The target is a DUF2589 domain-containing protein from Sterolibacterium, possibly just one domain of it: MSHDHAAAQQDERSFKNEFMQILHTMTIPMFHEFASDARGNGFPADSGEGLDEQGNPYVRVRFILDRRATLDSQPENECTLVFKGLLAEEKIDIHAAYDQRPGKEAAYHETLEIQMINQLGLEDQLTDFLSAAMACRKGEAVPLRKREERAQAAAGQPPAASAASAAATLPAEPQPITIVWKNREKKAG

The starting binder is a nanobody, numbered sequentially rather than by an antibody scheme: QVQLVESGGGSVQAGGSLRLSCAASGSTSSIKMMGWFRQAPGKEREGVAALLDGGVMTYYANSVKGRFTVSLDNAKNTVYLQMNSLKPEDTALYYCAASQYIAVRKSNPERYQYWGQGTQVTVSA

Backbone model:
């Protein structure tokens, strides 16, 4: 009994330290660069970090594909991507919202093991986020990278020296990626 | 399945202008990102400008901001690089590149599947 509780607390603390290292070395700078590029093109955008109600750390990037807008002026047209560490579950939660208008919601949600996170995968998440946001603005089908390609890359990750080139460059099996609606928007307080 | 042909290179004096063209043919409707790269002798290939999703977003290297402009003529499937206020350090072989995918690392050549053979730009002092 006590060994299981101590091991779980040790594992959660180890997960949190590893997650925070990923945030500081990869996610924060990559989300900041995305927001900077969007702003350089005249779109309202920002990025930032925070904690949710359960104390889970996250990084968020948001933008509006309307150069006439300012942040918070079109909340239903806001595109957001949140990268969160679920400390109790020791998993990564990735949530993207491309359209938040009632009846037209378009979103994506994925839960990953921390070992699946690397720079190429984060580039894929940001790429999918941008592509889907653009497609929603055009009224087009939302194009996402093939889920099997991402799952294959994450699952078969070899040693660090060759992992990115082997896993990330195998787009040989084109299959559609299904967008999953999430109605789990929670409000603080 | 996509072929890219650059043109418009040549020699100019410092302060001059050139317009490079990149004509795309083949399965061009699948292209989501176009980029211009350059490589001077003895240096690594570097991204100069990029155009995403028909021009919704553009990117410029800091060394060319305000001097270079990337644009697209959809009717001709041609991307242009207008280069103004040219400097001797702009001397390089310029390449056009295309990708079927948008990538946030627009200046990374590994993100592009199709490449032209390049056009030389020489800027004399």
């Amino acid at each position: 009994m006590s060994h299981d509780h101590a091991a779980a607390q040790q594992d959660e603390r180890s997960f949190k330290n590893e997650f925070m290292q990923i945030l500081h070395t990869m996610t924060i700078p990559m989300f900041h660069e995305f927001a900077s590029d969007a702003r350089g093109n005249g779109f309202p955008a920002d990025s930032g970090e925070g904690l949710d109600e359960q104390g889970n750390p996250y990084v968020r990037v948001r933008f509006i594909l309307d150069r006439r807008a300012t942040l918070d002026s079109q909340p239903e047209n806001e595109c957001t991507l949140v990268f969160k560490g679920l400390l109790a579950e020791e998993k990564i939660d990735i949530h993207a919202a491309y359209d938040q208008r009632p009846g037209k919601e378009a979103a994506y949600h994925e839960t990953l093991e921390i070992q699946m996170i690397n720079q190429l995968g984060l580039e894929d998440q940001l790429t999918d986020f941008l592509s889907a946001a653009m497609a929603c603005r055009k009224g087009e089908a939302v194009p996402l990278r093939k889920r099997e390609e991402r799952a294959q890359a994450a699952a078969g990750q070899p040693p660090a020296a060759s992992a990115a080139s082997a896993a990330a460059t195998l787009p040989a099996e084109p299959q559609p990626i299904t967008i999953v609606w999430k109605n789990r928007e929670k409000k603080a307080g | 399945q996509v072929q890219l042909v650059e043109s418009g290179g040549g020699s100019v004096q410092a302060g001059g202008s050139l317009r490079l063209s990149c004509a795309a043919s083949g399965s061009t409707s699948s292209i989501k990102m176009m980029g211009w790269f350059r490589q001077a002798p003895g240096k690594e290939r570097e991204g100069v400008a990029a155009l995403l999703d028909g021009g919704v977003m553009t990117y410029y290297a800091n060394s060319v901001k305000g001097r270079f402009t990337v644009s697209l003529d959809n009717a001709k499937n041609t991307v242009y690089l207008q280069m103004n206020s040219l400097k001797p350090e702009d001397t390089a072989l310029y390449y056009c590149a295309a990708s079927q995918y948008i990538a946030v690392r627009k200046s990374n050549p590994e993100r592009y599947q199709y490449w032209g053979q390049g056009t030389q730009v020489t800027v004399s002092a």

The site is largely helical. The binder's CDR2 sets Val56 and Met57 against target Phe43 and Met134, while CDR3 rests Ile102 on target Leu130 and Val104 on target Phe34 and Leu126. Around this hydrophobic patch, target Asp37, Glu123 and Lys138 form salt bridges with the binder. All structures and outcomes here are predictions, with no binding experiments behind them.

What happens with Val104Lys in the binder's CDR3?

It underperforms the starting design in silico and is dropped. Valine lies against target Phe34, Glu123 and Leu126. Lysine gives up Leu126 but gains salt bridges to target Glu33 and Asp37 and a backbone hydrogen bond to Thr127. These probably fail to repay the cost of bringing a charge onto a hydrophobic surface.

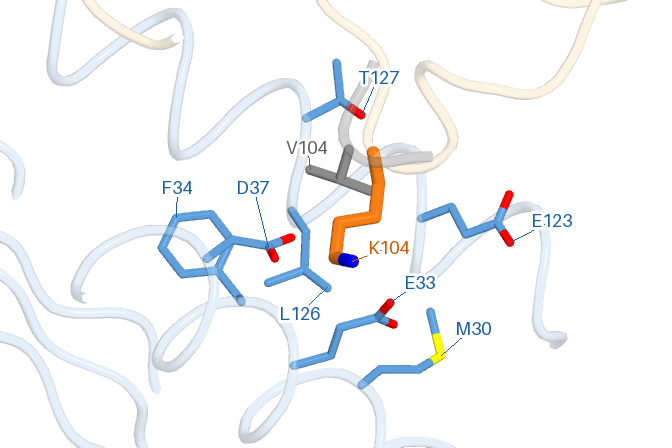
Val104Lys, with the old side chain gray, the new one orange, and target residues including Glu33, Phe34, Asp37 and Leu126 blue. Throughout, dashed lines are the polar contacts of just the one model drawn; the description keeps to bonds found in a majority of the models.

How does Arg111Lys, also in CDR3, compare with the start?

This change outperforms it in silico and gives the current lead. Arginine pairs with target Glu123, whereas lysine has no lasting partner. The binder shifts and its Ile102 gains packing against target Ser131, which may matter more than the lost salt bridge.

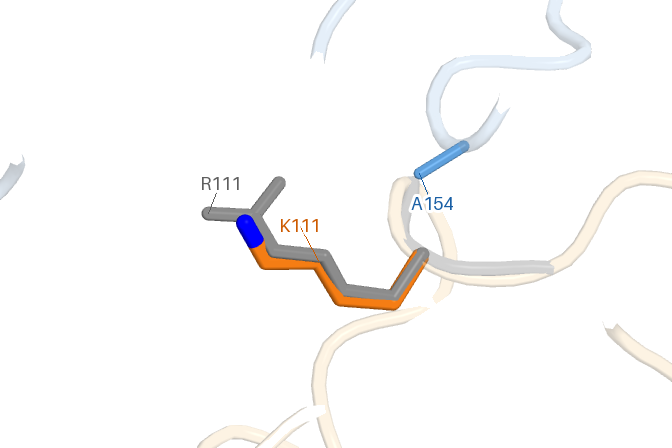
Arg111Lys with target Ala154, the old binder overlaid on the new pose.

What does Tyr112Phe in CDR3 do to the current lead?

In silico, the variant underperforms, so tyrosine stays. Neither ring holds a steady contact with the target. The binder moves, its Leu52 gaining target Met134 and its Val104 losing Glu123, so removing the hydroxyl may act indirectly through loop shape.

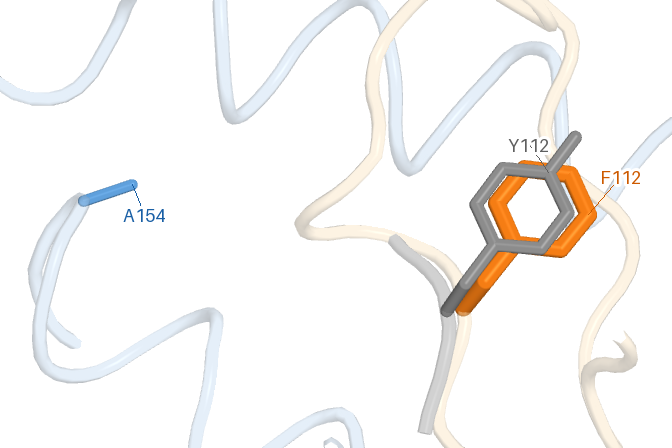
Tyr112Phe with target Ala154.

How does the same substitution fare further along CDR3, as Tyr114Phe?

It matches the current lead in silico and is not kept. Neither residue engages the target consistently, and although the pose shifts, this hydroxyl seems dispensable.

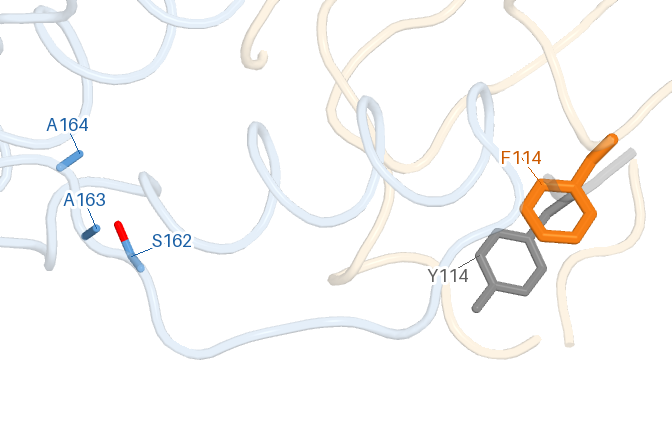
Tyr114Phe with target Ser162, Ala163 and Ala164.

What follows from Thr58Ile in CDR2?

The round is a tie in silico, and threonine remains. Both residues hydrogen-bond to target Asn41 through the backbone, which may explain the tolerance. Binder Ile102 slips off target Ser131 at no evident net cost.

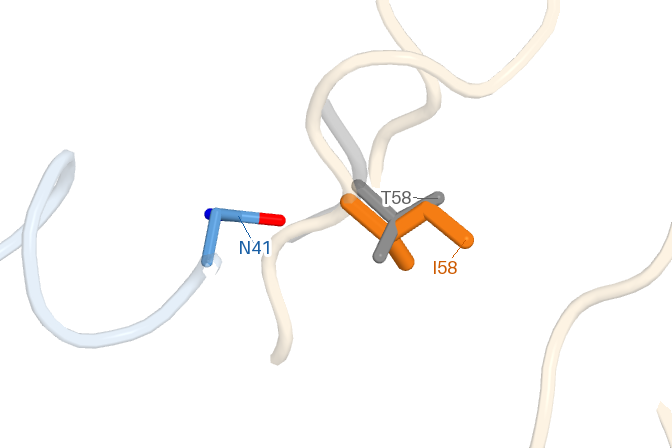
Thr58Ile with target Asn41.

How does Tyr59Arg/Gln100Tyr, spanning CDR2 and CDR3, perform?

The pair underperforms by a wide margin in silico and is discarded. Beforehand, binder Tyr59 rests against target Asp37 and Gln100 has no regular partner. Afterwards, the binder cannot be placed reliably. Arginine might seem a natural match for aspartate, but no such pairing can be established, and neither change can be blamed alone.

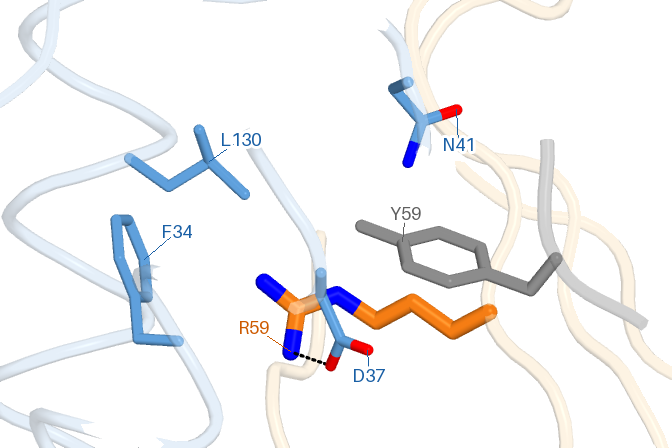
Tyr59Arg with target Phe34, Asp37, Asn41 and Leu130.

What is the effect of Tyr112His in CDR3?

It heavily underperforms the current lead in silico and is rejected. Tyrosine has no stable hold on the target, and the histidine variant's placement is uncertain, so contacts do not explain the loss. Since phenylalanine also falls short, the full tyrosine side chain may support the loop.

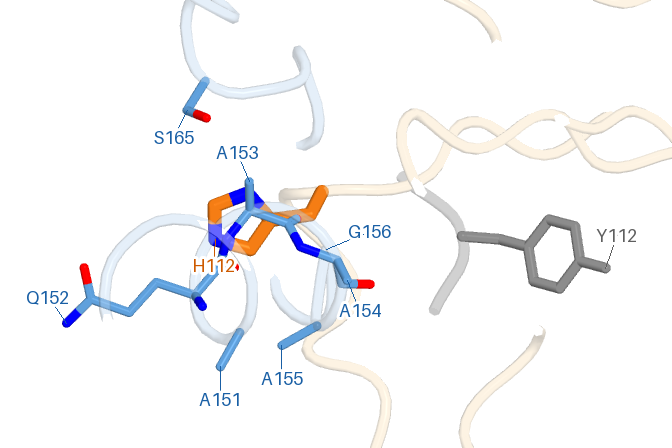
Tyr112His laid onto the earlier pose, with target residues including Ala151 through Gly156.

Where does Ile102Asn in CDR3 leave the design?

The result underperforms in silico, and isoleucine is retained. Its packing against target Ser131 gives way to a hydrogen bond there and a backbone hydrogen bond to target Thr127, in a shifted pose. Asparagine must shed water to make such bonds, so nonpolar packing may be the better bargain.

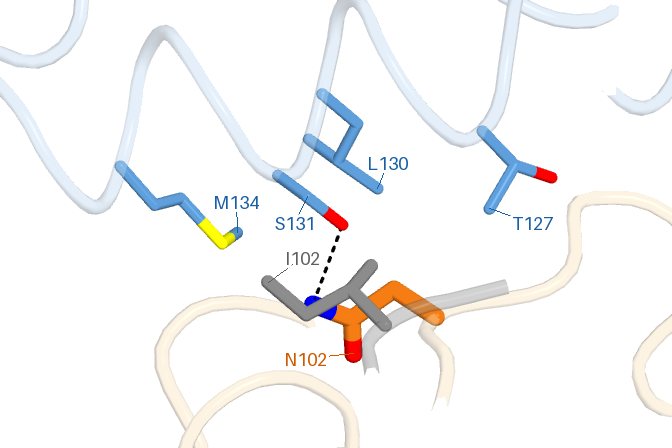
Ile102Asn with target Thr127, Leu130, Ser131 and Met134.

What comes of Leu52Gly in CDR2?

In silico it underperforms severely and is set aside. Leucine only grazes target Leu130, yet with glycine no dependable binding arrangement emerges. That light contact hardly accounts for the loss. More plausibly, glycine loosens CDR2 by removing bulk and freeing the backbone.

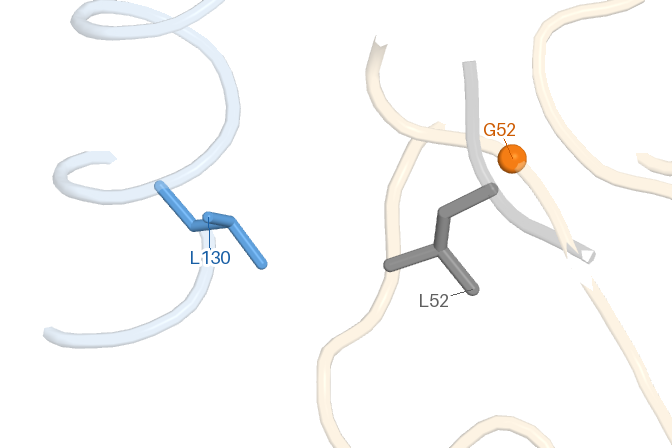
Leu52Gly laid onto the earlier pose, with target Leu130.

How does Asp53Gln/Val104Pro, in CDR2 and CDR3, compare?

It runs level with the current lead in silico and is not adopted. Binder Asp53 touches target Met134 and forms a salt bridge with Lys138, whereas glutamine lies against Leu130, Ser131 and Met134 and hydrogen-bonds to Ser131. Proline keeps valine's contact with target Glu123 and adds Met30, but loses Phe34, Leu126 and the backbone bond to Thr127. The binder sits differently, so the tie may reflect an alternative fit rather than interchangeable residues.

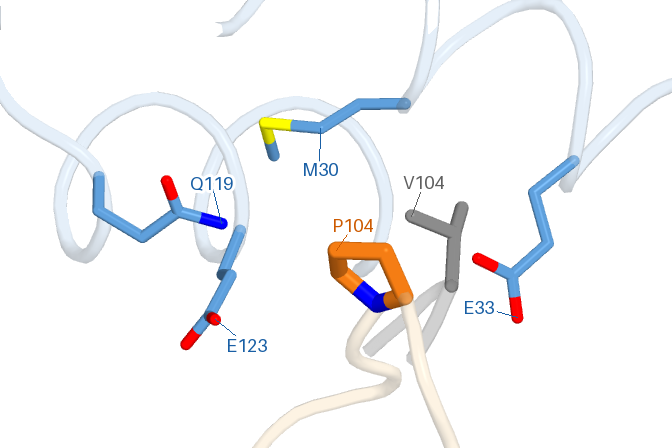
Val104Pro with target Met30, Glu33, Gln119 and Glu123, the old binder overlaid on the new pose.

What about Asp53Arg/Tyr101Phe, in the same two loops?

This variant greatly underperforms in silico and goes no further. In the current lead, binder Asp53 pairs with target Lys138 and binder Tyr101 leans on target Arg150. The variant has no trustworthy pose. Repulsion between the new arginine and Lys138 is plausible, but cannot be separated from the loss of the tyrosine hydroxyl.

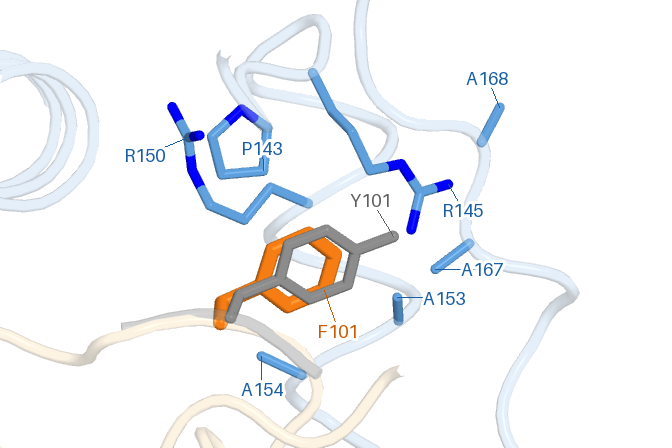
Tyr101Phe laid onto the earlier pose, with target residues including Pro143, Arg145 and Arg150.

How does Asp53Glu in CDR2 fare alone?

The two designs perform alike in silico, so aspartate stays. Glutamate preserves the packing against target Met134 and the salt bridge to Lys138, though binder Met57 loses target Ala38 as the pose adjusts. Either length of acidic side chain appears acceptable.

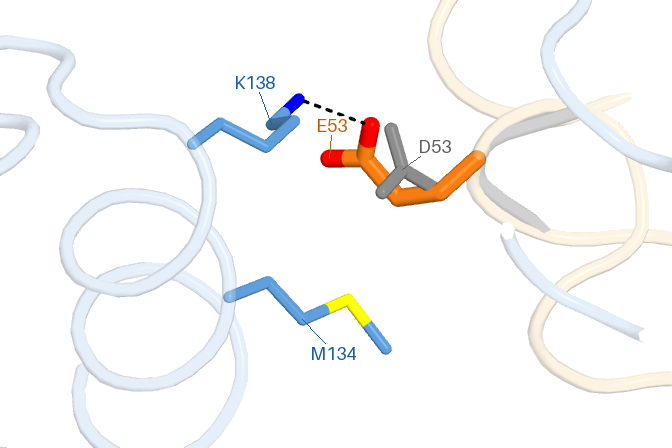
Asp53Glu with target Met134 and Lys138, the old binder overlaid on the new pose.

What results from Thr58Val/Ala103Ser, in CDR2 and CDR3?

Together they outperform the current lead in silico, and both are carried forward. Valine keeps the backbone hydrogen bond to target Asn41, and serine, like alanine, only brushes target Thr127. The pose shifts, but these unchanged contacts do not explain the gain, and neither change can claim it alone.

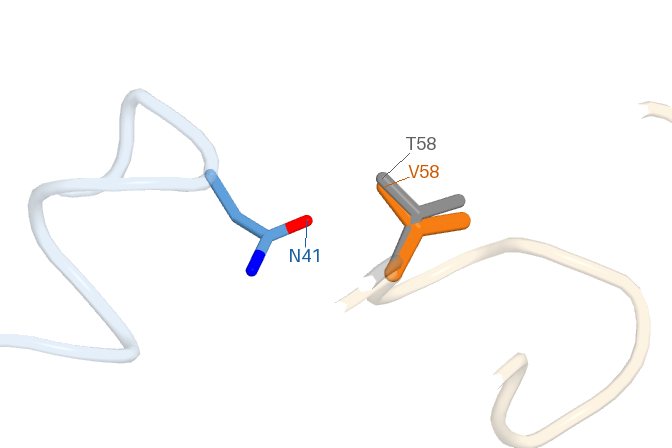
Thr58Val with target Asn41.

What does Lys106His in CDR3 do?

It outperforms in silico and becomes part of the current lead. Lysine forms a salt bridge with target Asp37, while histidine makes no persistent contact. Exposed salt bridges often contribute little, and the accompanying shift may suit the rest of the interface, though the contacts leave the cause open.

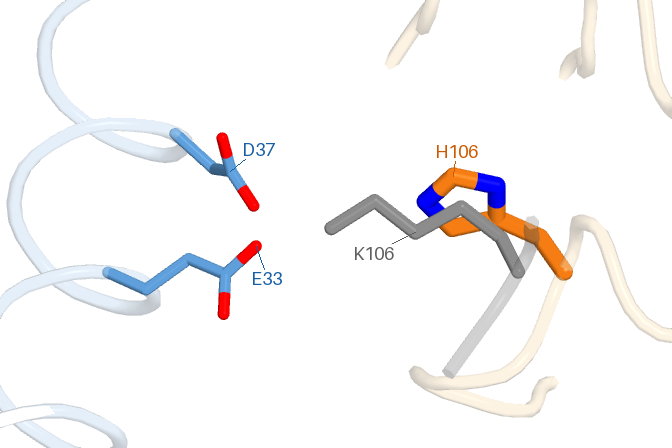
Lys106His with target Glu33 and Asp37.

How does Thr28Ile/Asp53Glu, in CDR1 and CDR2, measure up?

In silico it makes no clear difference, and neither change is kept. Binder position 28 has no steady partner either way, and glutamate again maintains the contact with target Met134 and the salt bridge to Lys138.

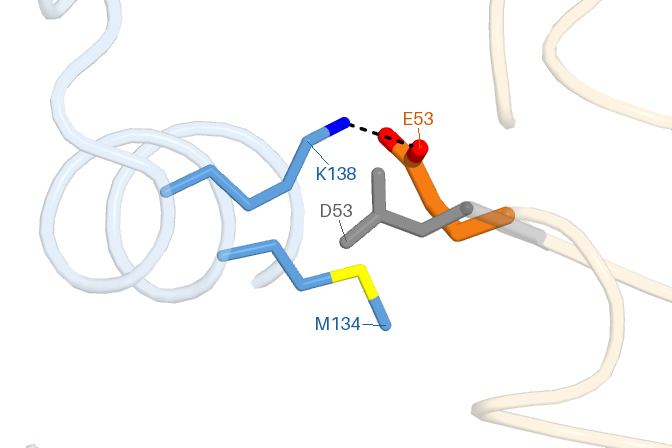
Asp53Glu with target Met134 and Lys138.

What is the outcome of Ser107Asp in CDR3?

This round comes out even in silico, leaving serine in place. The pose shifts, but neither residue settles against the target, so the added charge probably has little to act on.

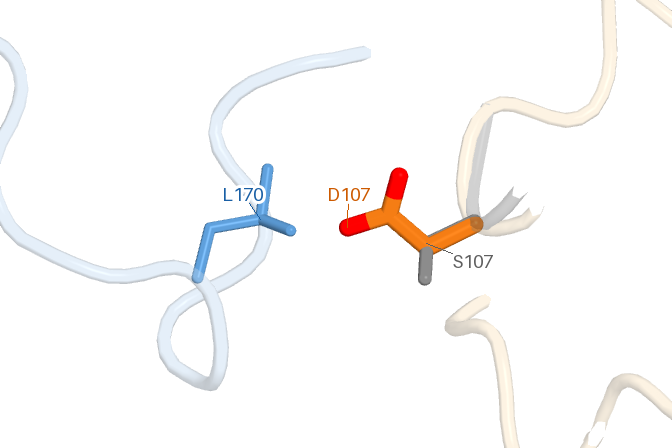
Ser107Asp with target Leu170, the old binder overlaid on the new pose.

The best design overall carries Thr58Val/Ala103Ser/Lys106His/Arg111Lys. It far outperforms the start in silico, and its interface is predicted with confidence.

Its sequence is: QVQLVESGGGSVQAGGSLRLSCAASGSTSSIKMMGWFRQAPGKEREGVAALLDGGVMVYYANSVKGRFTVSLDNAKNTVYLQMNSLKPEDTALYYCAASQYISVRHSNPEKYQYWGQGTQVTVSA

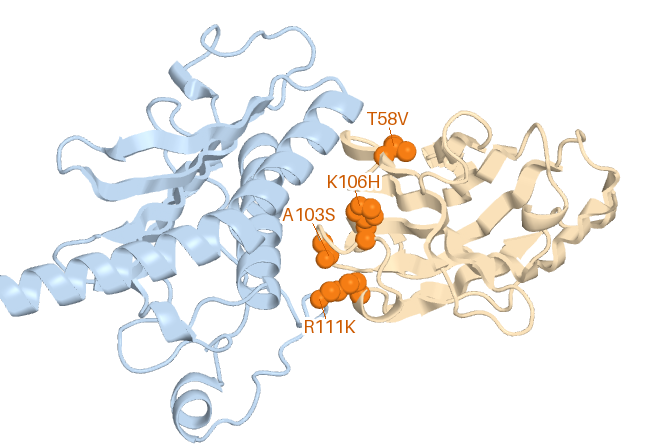
The whole final complex, with the target pale blue, the binder pale orange, and side chains that differ from the start as orange spheres.

For this target, the predictions favor a hydrophobic core with polar anchors around it. Binder Val56 and Met57, never varied here, cover target Phe43 and Met134, with the methionine also reaching Ala38, Phe63 and Leu130. Binder Ile102 lies against target Leu130 and Ser131, and binder Val104 against Phe34 and Leu126. Nonpolar side chains appear to suit all four positions. Backbone hydrogen bonds link binder positions 56, 58 and 104 to target Arg67, Asn41 and Thr127, respectively, and position 58 accepts threonine, isoleucine or valine.

At the rim, an acidic residue at binder position 53 pairs with target Lys138, although a differently seated variant with glutamine there and proline at 104 does about as well. Binder Arg105 pairs with target Glu123, binder Lys32 pairs with target Glu140, and binder Tyr59 rests against target Asp37. More salt bridges are not automatically better, since the favored His106 and Lys111 each give one up.

The predictions also favor keeping binder Leu52 and Tyr112 despite their scant contact with the target. They disfavor lysine at 104, asparagine at 102, and the combinations Tyr59Arg/Gln100Tyr and Asp53Arg/Tyr101Phe.